Mutating a nanobody against a STAS/SEC14 domain-containing protein

The target is a STAS/SEC14 domain-containing protein: MYIVERKDYGVKITFAGFIREKEMKAWQLEMVKLLKTLPDKFGMLIDMREMKAIPAESQQILMATQKIFKPHVLRSASITAAAITNMQFKRMGDKTKVNETKIFINALEVPNWEEVGETWIVKGTAPEEEGDA

The starting nanobody, numbered sequentially along its chain, is: QVQLQESGGGLVQAGDSLRLSCAASGRTISDYAMGWFRQAPGKEREFVAASLGQTFYALSVKGRFTISRNNAKNTVYLQMNSLKPEDTAVYYCVAFEDTLFFFPPFPPEFGYWGQGTQVTVSS

This is the structural model for those sequences.
């Protein structure tokens, strides 16, 4: 299943369960319509904590749809609930690369993932790096 | 059309270290998200590590394995320390286009995969 929510910063997307081709096409159509009503640049929060592996056809539609809206995404936060991750996020010494526009957050390691994600989307402030030993 | 070739596998003893290398050609790795997956006999392919501007590790390898890149050499590495018999598998390097929707542990359907290198850890 999917949920698309208009937010002050842009769009929140929730994916949960197994998403087959027909449902992914419905999401694509909703996203294309929504894009017409959004500002030229907007933020995006993507909650995938409950998402299962999806078939190739669904993945094709997902990637094609991303190609349409990704140029308009100022900053994004993508949320997982997967295996333990070691997030390393460094701001020091500049980074002007692609990676400065998106962040991945593991909800199992970051209980306040929505607040952290929204702060990144709105202010560009990343969570502190952990595990520097 | 990036092409990937893994190397550095072999037979080692439990507790040993190995460094896998993944040499890329055709395209620069700086344009891709890079990852390592492994497949043990009779099991499904499982996530090991990924570099997407952030680094991610499977729970079973956290603290023992490190993914890194050398963009000038167009090469990705997997440093594997404190190896265990459970780490025995074919290790695959994967490159995939940057995406907002990729997250471990699922292998990308549209990734470019190497041929794999065998790692065998004996007790």
């Amino acid at each position: 299943m999917y949920i698309v929510e208009r937010k002050d910063y842009g769009v929140k997307i929730t994916f949960a369960g197994f998403i087959r081709e027909k449902e992914m096409k419905a999401w694509q159509l909703e996203m294309v319509k929504l894009l017409k009503t959004l500002p030229d640049k907007f933020g995006m929060l993507i909650d995938m904590r409950e998402m299962k592996a999806i078939p190739a056809e669904s993945q094709q539609i997902l990637m094609a749809t991303q190609k349409i809206f990704k140029p308009h995404v100022l900053r994004s936060a993508s949320i997982t609930a997967a295996a333990i991750t070691n997030m390393q996020f460094k701001r020091m010494g500049d980074k002007t690369k692609v990676n400065e526009t998106k962040i991945f957050i593991n909800a199992l390691e970051v209980p306040n993932w929505e607040e952290v994600g929204e702060t990144w989307i709105v202010k560009g402030t990343a969570p502190e790096e952990e595990g520097d030993a | 059309q990036v092409q990937l070739q893994e190397s550095g596998g072999g037979l080692v003893q439990a507790g040993d270290s190995l460094r896998l290398s993944c040499a890329a050609s055709g395209r620069t790795i700086s344009d891709y998200a890079m990852g390592w997956f492994r497949q043990a006999p009779g099991k499904e392919r499982e996530f090991v590590a990924a570099s997407l501007g952030q680094t991610f590790y499977a729970l079973s390898v956290k603290g023992r394995f490190t993914i890194s890149r050398n963009n000038a050499k167009n090469t990705v590495y997997l440093q594997m320390n404190s190896l265990k018999p459970e780490d025995t598998a074919v290790y695959y390097c994967v490159a995939f286009e940057d995406t907002l929707f990729f997250f471990p542990p699922f292998p990308p359907e549209f990734g470019y995969w190497g041929q794999g290198t065998q790692v065998t850890v004996s007790s």

None of these binders has been made or tested, so every structure and outcome here is a prediction.

The first step is D98W in the binder's CDR3 loop, where Asp98 forms salt bridges with target Lys70 and Lys102 and a backbone hydrogen bond to Gln66. The variant is expected to bind about equally well, so the starting design remains the running best. Trp98 rests against target Lys70 and Val98, perhaps making up in packing what it loses in charge pairing.

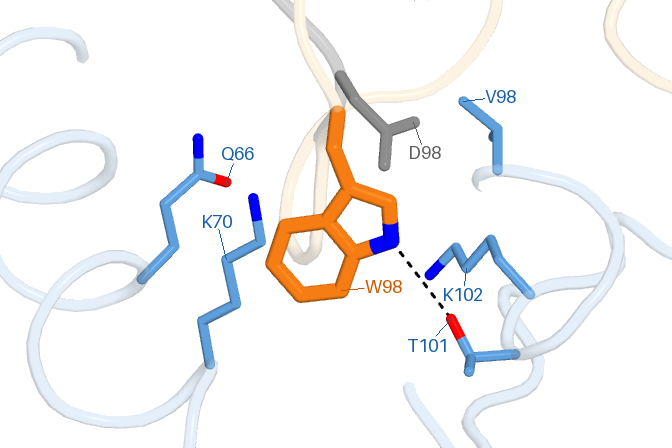
D98W, with the old side chain gray, the new one orange, and target Gln66, Lys70, Val98, Thr101 and Lys102 blue. Only one of the repeated predictions is pictured each time, with dashes for its possible hydrogen bonds; only those that persist from model to model count as bonds in the text.

Next come Y57R in CDR2 and F102Y in CDR3. Tyr57 grazes target Ile84 and Thr85, while Phe102 brushes target Phe104. The expected result is a weaker binder. Arg57 hydrogen-bonds to target Asn86 and Gln88, and Tyr102 meets target Leu62 and Met63. These added contacts do not explain the decline.

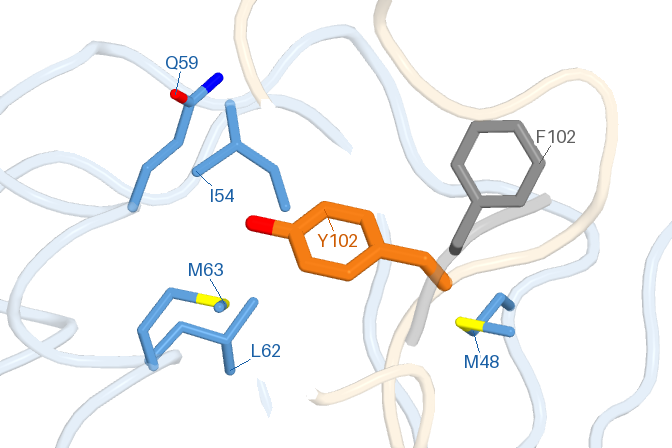
F102Y beside target Met48, Ile54, Gln59, Leu62 and Met63.

F106L changes a CDR3 residue that has no consistent target contact. This too is expected to be a weaker binder. Leu106 finds no lasting partner either, but binder Leu100 loses target Ile46, so the ring may help shape the loop.

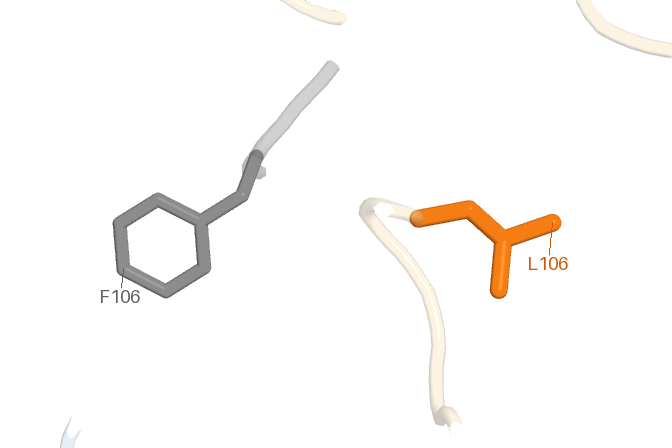
F106L, with the old binder laid onto the new pose and no target residue near enough to draw.

T55I replaces a CDR2 threonine that skims target Asn86 and Met87. Predicted binding is essentially unchanged, and the threonine stays. Ile55 only grazes target Gln88, Lys90 and Asp94, suggesting that neither side chain contributes much.

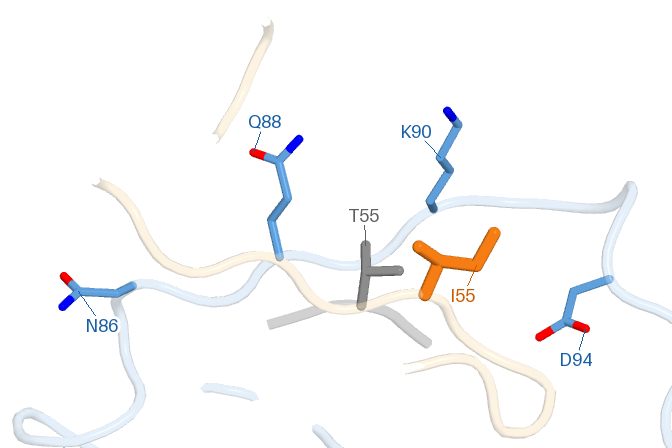
T55I near target Asn86, Gln88, Lys90 and Asp94.

F103P alters a CDR3 phenylalanine lying against target Met48 and Thr80. The variant is expected to be a stronger binder and becomes the running best. Pro103 keeps only the contact with target Met48, so extra packing is an unlikely cause. Proline restricts the backbone and may hold the loop in a suitable shape.

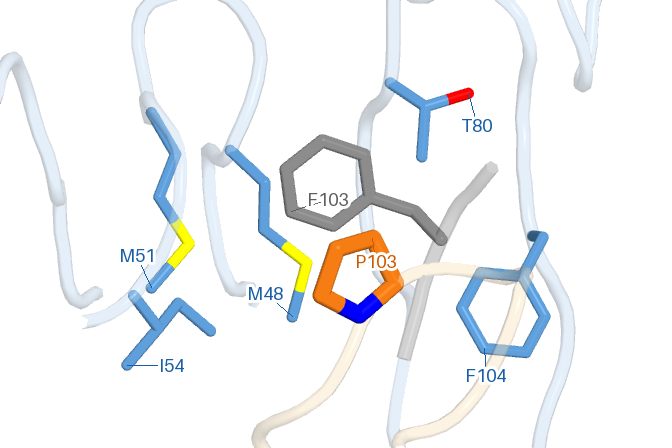
F103P among target Met48, Met51, Ile54, Thr80 and Phe104.

On that background, F56N replaces a CDR2 ring that leans on target Phe104. A much weaker binder is expected. Asn56 touches target Met87 instead, and a small polar amide is probably a poor substitute for nonpolar contact with a ring.

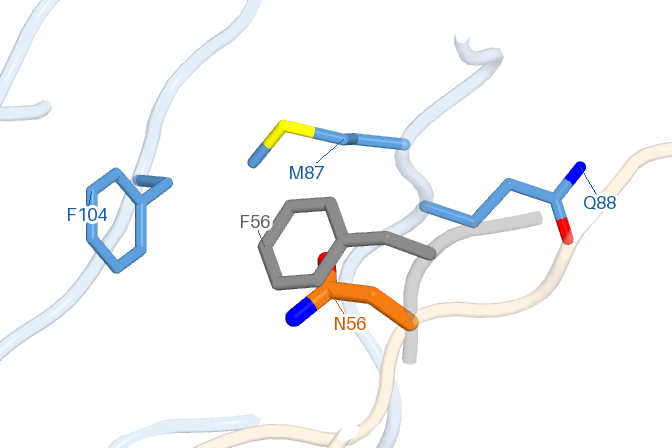
F56N with target Met87, Gln88 and Phe104.

P107G changes the CDR3 proline sitting against target Gln59. This design is expected to be a far weaker binder. Gly107 hardly reaches that glutamine, and binder Leu100 loses its contact with target Ile46 and its backbone hydrogen bond to Lys102. Glycine's flexibility may unsettle the wider loop.

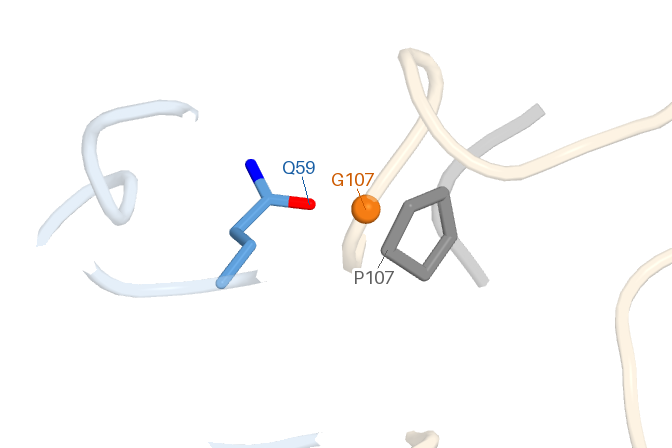
P107G beside target Gln59.

The following step pairs Q54D in CDR2 with P104L in CDR3. Gln54 contacts target Phe89, Ile103 and Phe104, hydrogen-bonding to the last one's backbone, and binder Pro104 also touches that phenylalanine. Together the mutations are expected to give a much weaker binder. No reliable binding arrangement emerges, so the new contacts are unknown and neither mutation can be singled out.

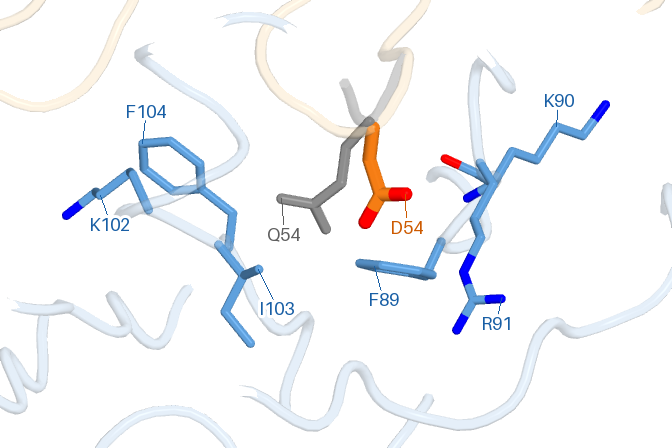
Q54D, with the variant laid onto the earlier design's pose near target Phe89, Lys90, Arg91, Lys102, Ile103 and Phe104.

F56I and F102M arrive together. In the running best, Phe56 meets target Phe104, while Phe102 now lies across target Ile54, Gln59, Leu62, Met63 and Gln66. The combination is expected to be a weaker binder. Ile56 keeps target Phe104 and adds Ile84, whereas Met102 loses target Ile54 and Gln66. Giving up either ring could outweigh the backbone hydrogen bonds that CDR2 gains.

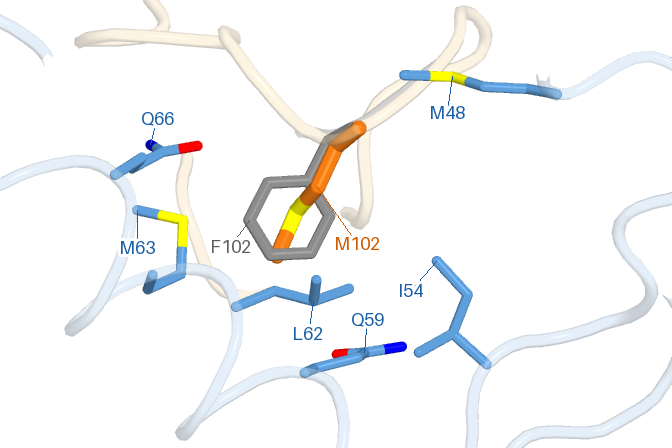
F102M with target Met48, Ile54, Gln59, Leu62, Met63 and Gln66.

Y32I in CDR1 and S51I in CDR2 change residues that lightly touch target Val98 and Met92, respectively. Again the expectation is a weaker binder. Neither isoleucine settles against the target, and binder Leu52 loses target Phe104, which hints at a disturbance of neighboring residues.

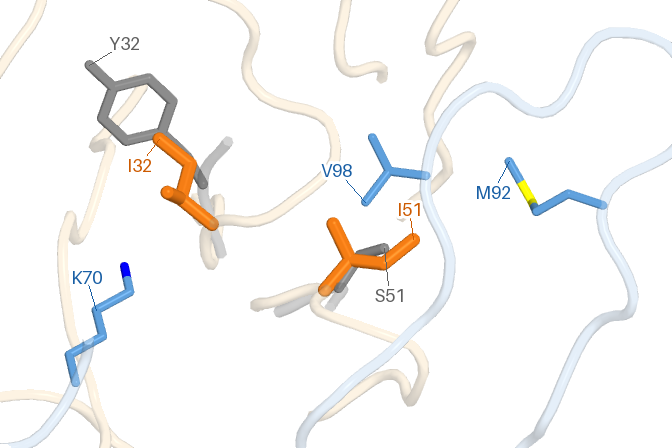
Y32I and S51I near target Lys70, Met92 and Val98.

Another CDR1 and CDR2 pair is A33D with L52W. Ala33 brushes target Val98, and Leu52 nestles against target Val98 and Phe104. The variant is expected to be a much weaker binder. Asp33 forms a salt bridge with target Lys102, and Trp52 contacts that lysine and target Phe104. Meanwhile binder Asp98 and Phe102 lose their packing against target Gln66, so the gains may come at CDR3's expense.

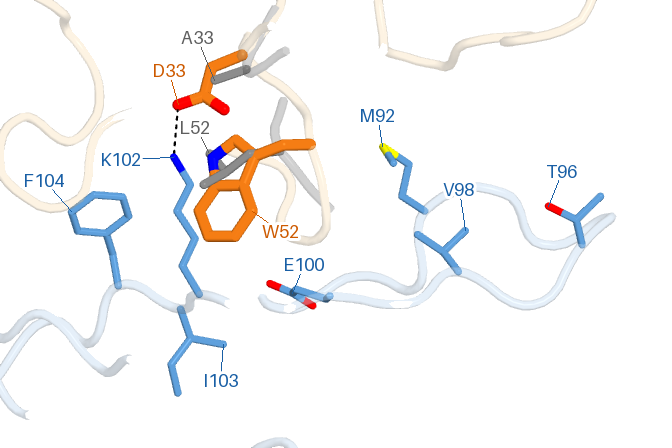
L52W and A33D with target Met92, Thr96, Val98, Glu100, Lys102, Ile103 and Phe104.

L100N changes a CDR3 leucine tucked among target Met44, Ile46, Gln66 and Val73, with backbone hydrogen bonds to Gln66 and Lys102. A far weaker binder is expected here. Asn100 shifts to target Lys70 and makes a backbone hydrogen bond to Ser76. Asparagine is close to leucine in size, so its polarity is the likely mismatch with this greasy patch.

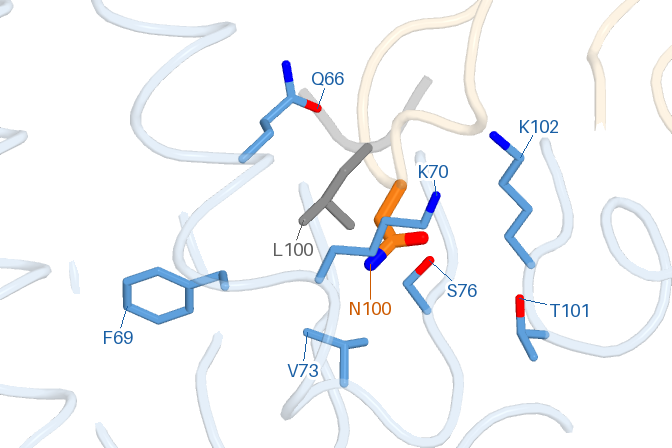
L100N among target Gln66, Phe69, Lys70, Val73, Ser76, Thr101 and Lys102.

Further along CDR3, E109Y replaces a glutamate that just reaches target Gln59. The mutation is expected to make a weaker binder. Tyr109 spreads over target Pro55, Ala56 and Gln59, but binder Leu100 loses target Ile46, and binder Phe101 loses a backbone hydrogen bond to target Gln66. Contact at the edge may be costing fit at the center.

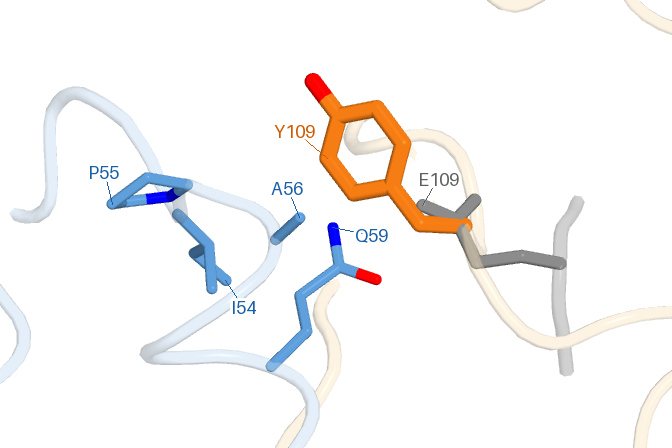
E109Y beside target Ile54, Pro55, Ala56 and Gln59.

G53W in CDR2 comes with F102I in CDR3. Gly53 has only glancing contact with target Lys90, Met92, Thr96 and Asn99, while Phe102 covers target Ile54 and the helix face from Gln59 to Gln66. This design is expected to be a stronger binder, and both mutations join the running best. Trp53 lies against target Lys102 and Ile103 and hydrogen-bonds to the lysine's backbone, while Ile102 keeps target Gln59 and Met63. The binder also shifts, pairing its Thr55 backbone with that of target Met87. The tryptophan plausibly anchors CDR2 to the target strand, though neither mutation is tried alone.

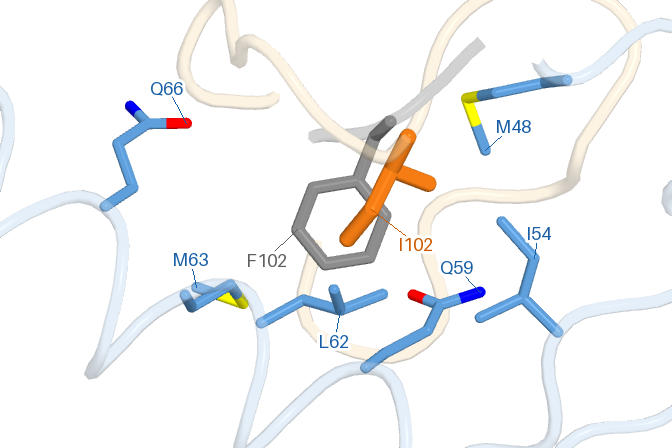
F102I with target Met48, Ile54, Gln59, Leu62, Met63 and Gln66.

P107Q revisits binder Pro107, whose backbone now hydrogen-bonds to target Gln59. The result is expected to be a much weaker binder. Gln107 merely skims target Gln59 and Met63, and binder Thr99 loses its hydrogen bond to target Gln66. Since glycine fares similarly, proline's constrained backbone probably matters more than side-chain size.

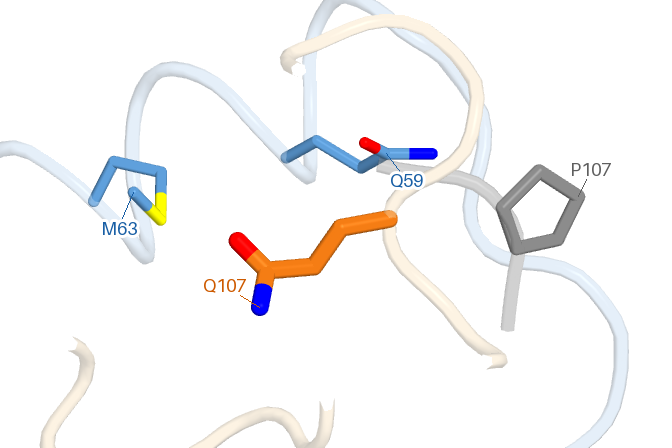
P107Q near target Gln59 and Met63.

The best design overall carries G53W, F102I and F103P. Its interface is modelled with confidence, and it is expected to be a much stronger binder than the start: QVQLQESGGGLVQAGDSLRLSCAASGRTISDYAMGWFRQAPGKEREFVAASLWQTFYALSVKGRFTISRNNAKNTVYLQMNSLKPEDTAVYYCVAFEDTLFIPPPFPPEFGYWGQGTQVTVSS

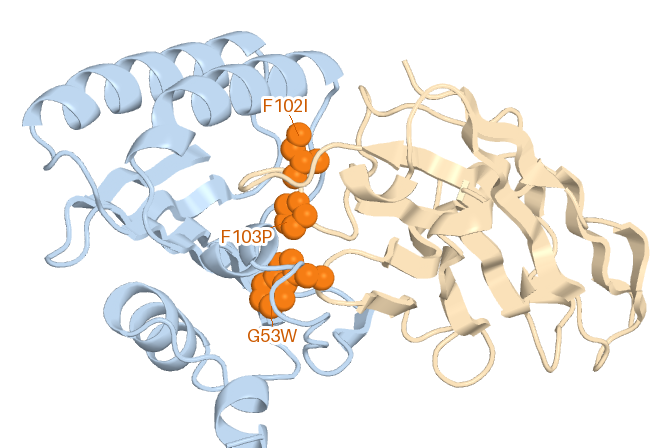
The final complex, with the target pale blue, the binder pale orange and the mutated side chains as orange spheres.

Against this target, the predictions favor a nonpolar CDR3 with a constrained backbone. Binder Phe101 sits among target Trp27, Met44, Ile46 and Leu62, and its neighbor Leu100, much preferred to asparagine, makes backbone hydrogen bonds to target Gln66 and Ser78. Binder Ile102 and Phe110 cover the target helix around Gln59 and Met63. Proline is favored at binder positions 103 and 107, and phenylalanine over leucine at 106.

In CDR2, the predictions favor Leu52, Gln54 and an aromatic Phe56 gathered around target Phe104, along with a bulky Trp53, at least when binder Ile102 accompanies it. Binder Thr55, Tyr57 and Leu59 add backbone hydrogen bonds to target Met87, Thr85 and Ala83.

The changes to avoid are small polar replacements at binder positions 56 and 100, and the loss of Pro107. A new contact is also not enough by itself: several variants gain a salt bridge, hydrogen bond or patch of packing and are still expected to be weaker binders.